Designing a minibinder for a Nectriaceae cupin barrel protein

The target is the Cupin 2 conserved barrel domain-containing protein from Nectriaceae.

Target sequence: MASATNSESGPAPRKYPQVRGPGVKQILVDDEVTRVTYFKYEDGEGGGVHTHEYPHLVVMFNDGPSRSIENGQTVMLESQRMNHVLVPAGKTHEVWNESGHTQHFLEIDFKDLPK

Starting binder sequence: QELEESEEEIEKLLQIIVKEFKKFIKEAIKKIKKAGLGSEEGYKFIQESLKELIKELAGLIDALLPLFEEEERR

Co-folded model of the target and the binder:
């Protein structure tokens, strides 16, 4: 669930370097209708700034907070196992694992939705 | 050897999940096209259908977490 809140006055943020960490990214399938990619980010790692080409679902194997930065605004997301929310294409953001543990997840891209 | 077995089991379970998502997506797209749904209705149809798929896969998703954690402890 990607819920933006007015959270600038929340708890003191963790101090992580603003540097894209070397996570694991492994494409498991990539065909004309879908792409499924496995990710493994250690605590403090993230994928850097990116834009999603397709509507997508993130399937978390474990949960815990992530820090999301979009359009200069930072919010904390509670990344949840069993998430079923399809996120529209076009979002540009960066997300950092701040859960205190390694996060494992899949990203499923839906390539052939009708216009 | 223990690590190799854990990695092999992780790969097996991930491939099962991948196979189920591929089947789901192909079937969902086919239904959307047959019903003539536009992109907004198609998106909502997939959104609603994903809830049930994730419930069906919950056991596989739960089984993978301890395997990932075991791999991390080496």
């Amino acid at each position: 669930m990607a819920s933006a809140t007015n959270s600038e006055s929340g708890p003191a943020p963790r101090k992580y370097p603003q540097v894209r960490g070397p996570g694991v990214k492994q494409i498991l399938v990539d065909d004309e209708v879908t792409r499924v990619t496995y990710f493994k980010y250690e605590d403090g790692e993230g994928g850097g700034v990116h834009t999603h080409e397709y509507p997508h679902l993130v399937v978390m194997f474990n949960d815990g907070p992530s820090r999301s930065i979009e359009n200069g605004q930072t919010v904390m997301l509670e990344s949840q196992r069993m998430n079923h929310v399809l996120v529209p294409a076009g979002k540009t953001h960066e997300v950092w694992n701040e859960s205190g543990h390694t996060q494992h997840f899949l990203e499923i891209d839906f390539k052939d939705l009708p216009k | 050897q223990e690590l190799e077995e854990s990695e092999e089991e992780i790969e097996k379970l991930l491939q099962i999940i991948v196979k189920e998502f591929k089947k789901f997506i192909k079937e969902a797209i086919k239904k959307i096209k047959k019903a003539g749904l536009g992109s907004e209705e198609g998106y909502k149809f997939i959104q609603e259908s994903l809830k049930e798929l994730i419930k069906e896969l919950a056991g596989l998703i739960d089984a993978l977490l301890p395997l990932f954690e075991e791999e991390e402890r080496r």

All structures and binding outcomes here are computed predictions, with no affinity measurements to back them.

What happens when the binder takes the mutation K22Q in helix 1? Predicted binding is improved, and this candidate becomes the current lead. Glutamine keeps the lysine's contact with target V29 and replaces its salt bridge to target D31 with a hydrogen bond. Binder K26 now forms a salt bridge with D31, so the gain may come from neighboring side chains sharing that carboxylate.

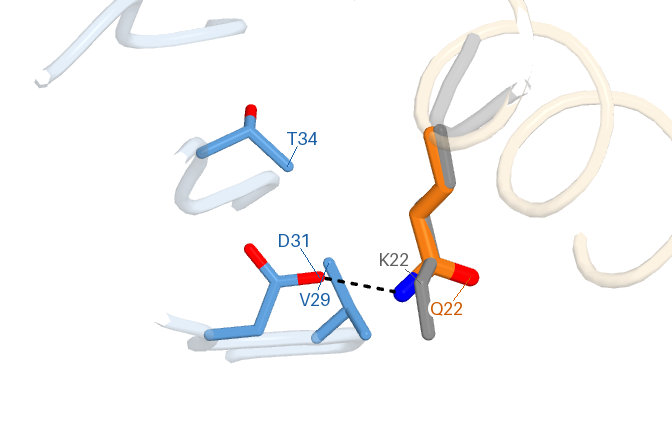
K22Q beside target V29, D31 and T34, with the old side chain in gray, the new one in orange and target residues in blue. Dashes in these pictures mark polar contacts in a single prediction; some don't hold up in repeat predictions, and the text doesn't count them.

How do Y43W, A58S and I61L, all in helix 2, compare with the current lead? Predicted binding is essentially unchanged, so they are not kept. Tryptophan adds contacts with target P55 and V87 but loses the tyrosine's hydrogen bond to the target L86 backbone, possibly an even trade. Binder S58 still meets target M82, and L61 covers the same hydrophobic patch as isoleucine.

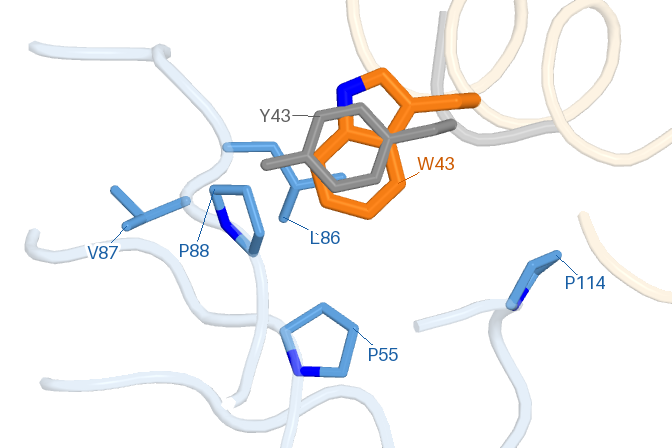
Y43W with target P55, L86, V87, P88 and P114.

What follows from combining I17D in helix 1 with Y43I and E72T in helix 2? The candidate ranks far lower and is dropped. Its placement on the target is too uncertain to read new contacts. Isoleucine cannot supply the tyrosine's hydrogen bond to target L86, threonine may fall short of target H104, and aspartate brings charge near hydrophobic target F61 and L106. Any of these could contribute.

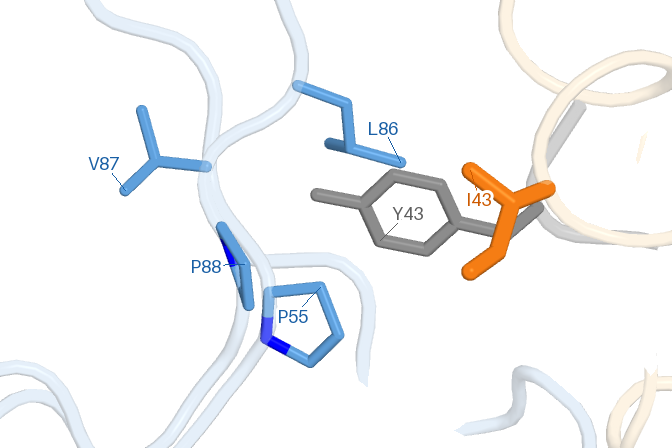
Y43I, overlaid on the current lead's pose, with target P55, L86, V87 and P88.

How does the binder fare with Q22I and I25L in helix 1 and G38W in the loop? It is expected to be a much weaker binder, and the current lead stays. Binder I22 cannot hydrogen bond to target D31, while L25 retains target F110 but loses V33 and T34. The tryptophan lies against target D112, L113 and P114, apparently without making up for losses along helix 1.

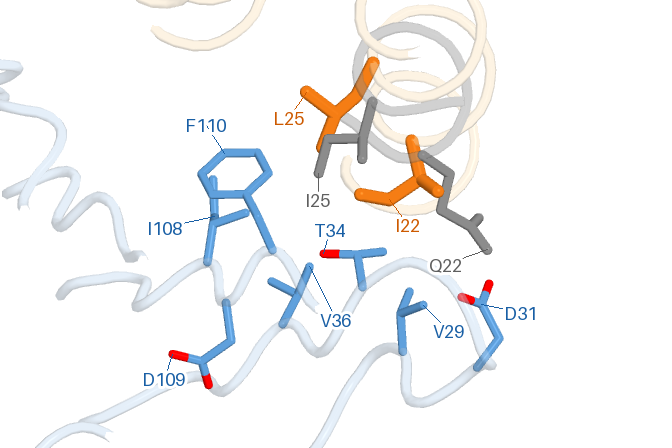
I25L and Q22I with target V29, D31, T34, V36, I108 and F110.

What is the effect of F24Y in helix 1 together with I46L and I61V in helix 2? Predicted binding is reduced, and none is kept. Position 24 loses its faint contact with target F110, position 46 loses target L86, and the shorter valine no longer reaches target V59. Binder F21 also separates from target L57, V59 and I108, suggesting that conservative mutations can together loosen a hydrophobic interface.

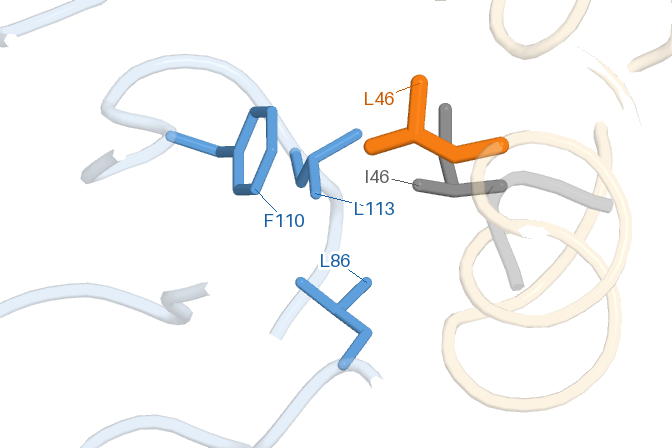
I46L among target L86, F110 and L113.

Where does a candidate with F21H in helix 1 and L50R and E72Q in helix 2 rank? It ranks far lower and is discarded. Binder F21 and L50 cover a nonpolar surface around target L57. Histidine shifts to hydrogen bond with target T34, arginine bonds to the target H84 backbone, and glutamine leaves target H104 while bonding to T102. The new bonds probably cannot repay the cost of burying polar groups, though no mutation is tested alone.

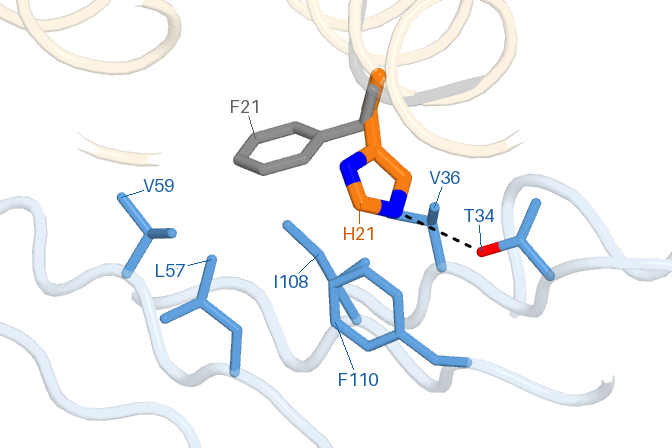
F21H with target T34, V36, L57, V59, I108 and F110.

What does Q47F in helix 2 do by itself? It is predicted to weaken binding, so glutamine stays. The amide hydrogen bonds to the backbone of target L86, whereas phenylalanine simply rests against target H84. Binder Y43 loses its own bond to L86 as well. This target loop appears to need polar partners for its backbone, and added nonpolar contacts on helix 1 do not compensate.

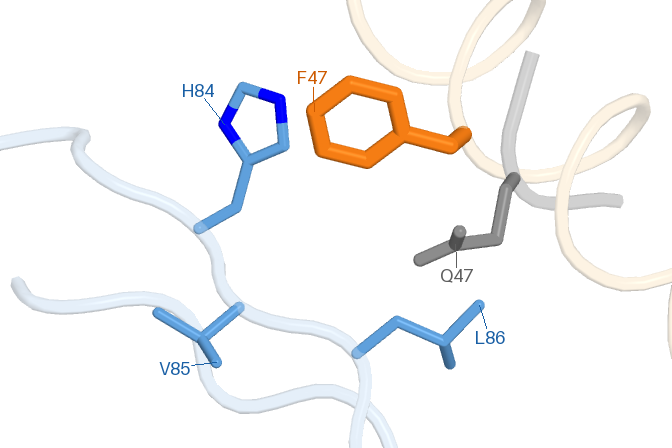
Q47F alongside target H84, V85 and L86.

What comes of V18A in helix 1 with S39K and G42A in helix 2? The result is a better predicted binder and becomes the current lead, carrying these mutations along with K22Q. Binder A18 keeps target L28 and V36 but releases V29, while nearby binder E11 gains a hydrogen bond to target Q26. Binder K39 meets target P114 and K115 as serine did, and position 42 still has no stable target contact. A smaller residue at 18 may let helix 1 settle, and alanine in place of glycine may steady helix 2, but the credit cannot be divided.

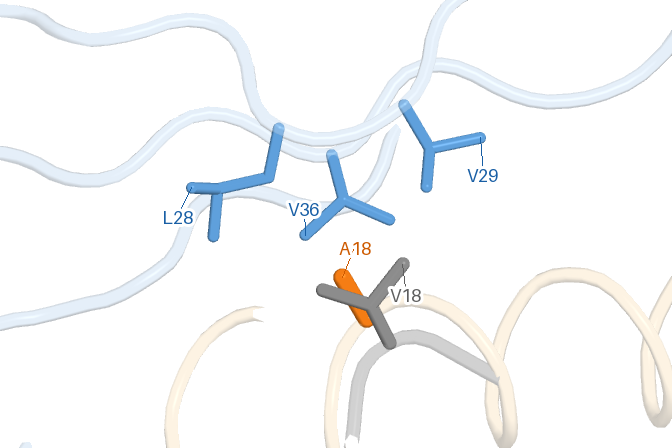
V18A facing target L28, V29 and V36.

How do E11N, L14W and I29H, all in helix 1, affect the design? Predicted binding is sharply reduced, and the current lead stands. The shorter asparagine loses the hydrogen bond to target Q26, and histidine keeps target D112 but loses L113. Tryptophan holds the leucine's partners and adds target L106. Its bulk may shift the binder, since helix 2 gives up contacts with target F110 and M82.

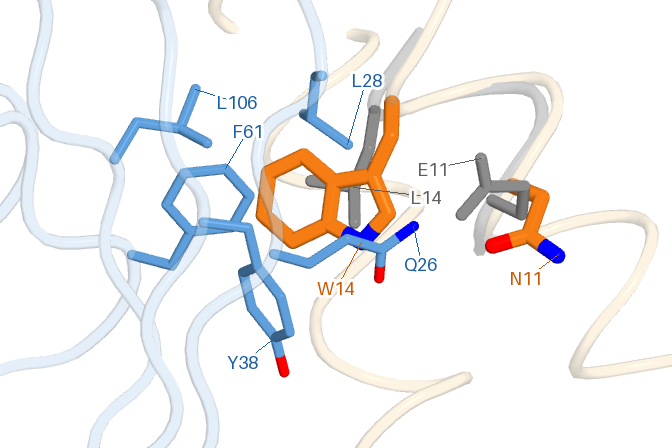
L14W and E11N with target Q26, L28, Y38, F61 and L106.

What about L14A and Q22L in helix 1, combined with F68Q in helix 2? This candidate ranks lower and is set aside. Alanine reaches target F61 but no longer L28 or Y38, and leucine forfeits the hydrogen bond to target D31. Binder Q68 gives up the aromatic contact with target Y38 and bonds to target N62 and the F61 backbone. Thinner hydrophobic coverage around Y38 and F61 is one plausible cause.

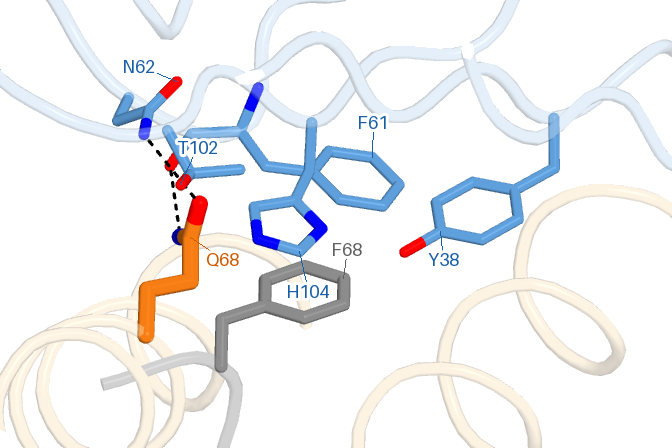
F68Q with target Y38, F61, N62, T102 and H104.

What does the mutation L65A in helix 2 change? Predicted binding stays about level, and leucine is retained. The contact with target N62 disappears, and alanine only grazes target F61. A nonpolar side chain resting on a polar loop residue seems to contribute little here.

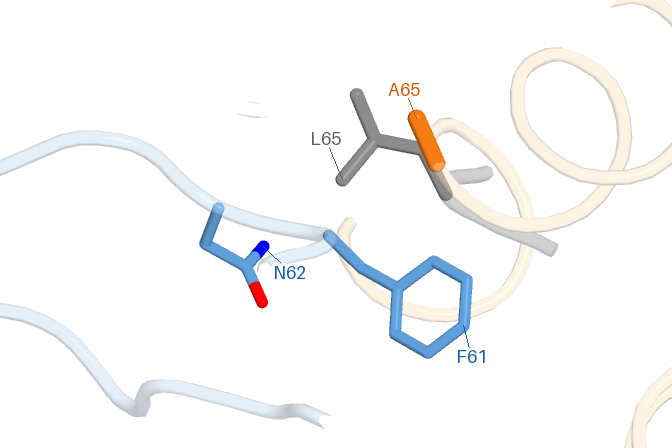
L65A near target F61 and N62.

How does the design respond to L14P in helix 1? It is a poorer predicted binder, so L14 stays. Leucine fits among target L28, Y38 and F61, whereas proline merely brushes L28, and binder E11 loses its bond to target Q26. Proline also lacks the backbone NH that a helix uses for hydrogen bonding, so both lost packing and local distortion may matter.

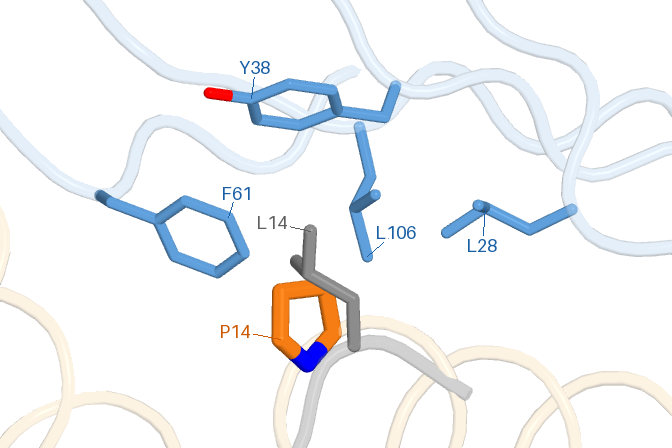
L14P with target L28, Y38, F61 and L106.

What results from I17W and F21W in helix 1 plus F68M in helix 2? Together they are predicted to weaken binding and are not adopted. Binder W17 reaches target L106 and I108, while W21 leaves target L57 and hydrogen bonds to T34, as histidine did earlier. Methionine keeps target H104 but loses Y38 and F61. The larger rings apparently do not replace what the phenylalanines provided.

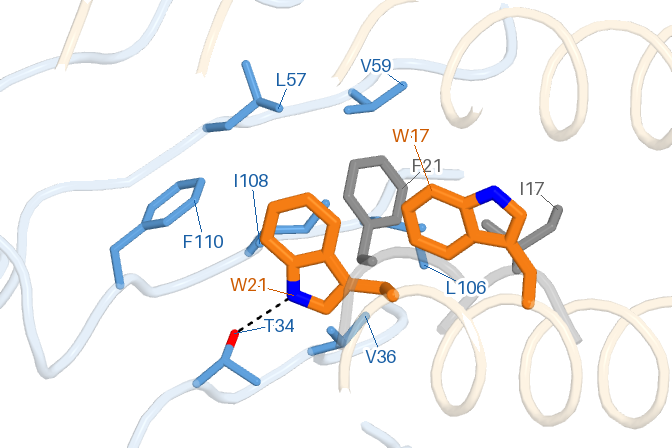
F21W and I17W with target T34, V36, L57, L106, I108 and F110.

Where does K26R in helix 1 leave the design? It ranks about the same, and the mutation is not carried forward. In the current lead the lysine only skims target V33, whereas arginine forms salt bridges with target D31 and E32. Such pairs may gain little overall because water already solvates the separate charges well.

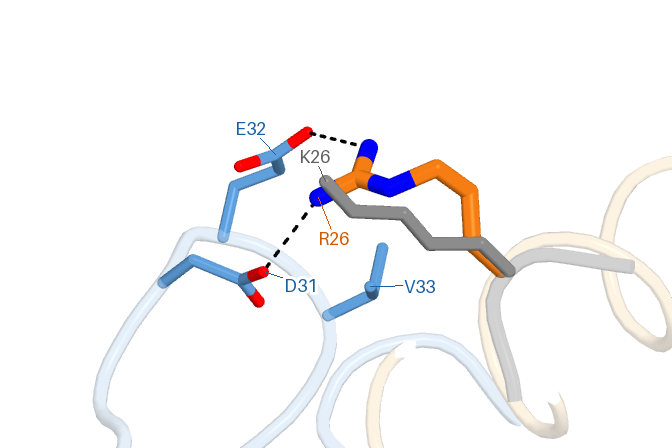
K26R beside target D31, E32 and V33.

How does I61M in helix 2 compare? Predicted binding is effectively unchanged, and isoleucine stays. Flexible methionine keeps target F61 and M82 and extends to V59, while binder A58 loses touch with target M82. The site seems to accept more than one hydrophobic shape of about this size, consistent with the earlier leucine.

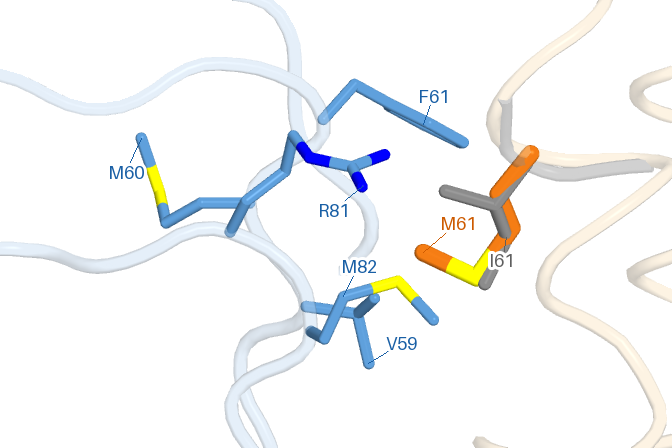
I61M with target V59, M60, F61, R81 and M82.

What happens with Q15Y, K19F and I25Y along helix 1? The candidate ranks roughly level with the current lead, which is retained. Binder Y15 stays on target L28, and F19 firms up a marginal contact with target V29. Binder Y25 keeps the isoleucine's partners, adding target L113 and a hydrogen bond to the K111 backbone. These gains may be offset as binder L14 and I29 lose target L28 and L113, respectively.

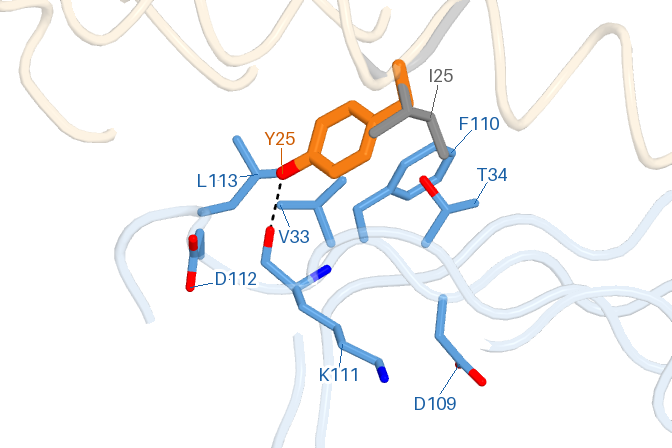
I25Y with target V33, T34, F110, K111 and L113.

What is the effect of K33R in helix 1? Predicted binding hardly moves, so lysine remains. Either side chain forms a salt bridge with target D112, which suggests that the two positively charged groups serve about equally well here.

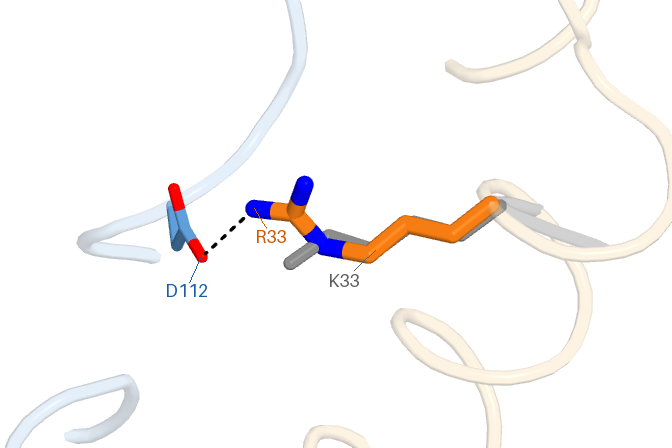
K33R opposite target D112.

How do Q22M and F24W in helix 1 fare alongside F68Y in helix 2? The candidate is expected to be a weaker binder and is not kept. Methionine preserves the glutamine's neighbors but loses its hydrogen bond to target D31, and tyrosine loses the contact with target Y38. Position 24 remains at the fringe of target F110. The losses at 22 and 68 are plausible causes, though neither is isolated.

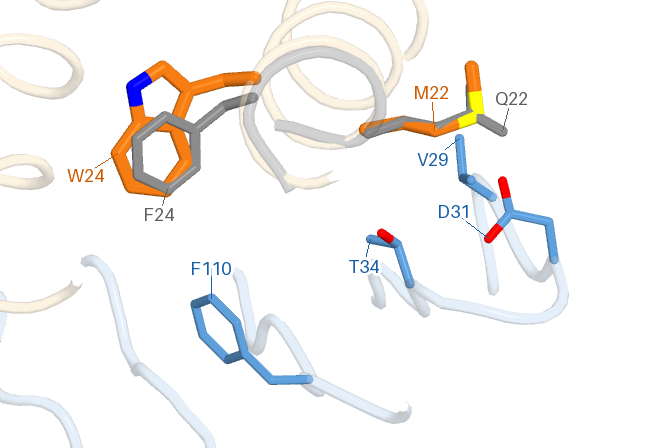
Q22M and F24W with target V29, D31, T34 and F110.

The best predicted binder overall carries V18A, K22Q, S39K and G42A: QELEESEEEIEKLLQIIAKEFQKFIKEAIKKIKKAGLGKEEAYKFIQESLKELIKELAGLIDALLPLFEEEERR

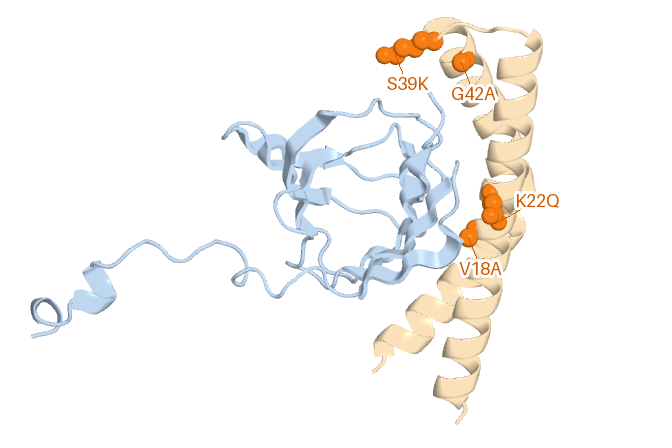
The whole final complex, with the target in pale blue, the binder in pale orange and side chains that differ from the start as orange spheres.

The predictions favor a binder whose helices lay well-fitted hydrophobic side chains across the target's strands. Binder L14 and F68 cover target Y38 and F61, binder F21 sits on target L57 and I108, and binder I25, I46 and L50 gather around target F110. Most evidence for these positions comes from combined mutations, as does the preference for alanine at 18 and 42 and lysine at 39.

Around that core, the predictions favor particular polar partners: glutamine at 22 for target D31, glutamine at 47 for the backbone around target L86 and, less certainly, glutamate at 11 for target Q26. Binder positions 26 and 33 accept lysine or arginine, 61 accepts isoleucine or methionine, and 65 tolerates alanine. The changes to avoid are proline at 14, polar or charged groups facing the hydrophobic strands, and nonpolar replacements for the glutamines at 22 and 47. Extra aromatic bulk or added salt bridges can create contacts without improving predicted binding.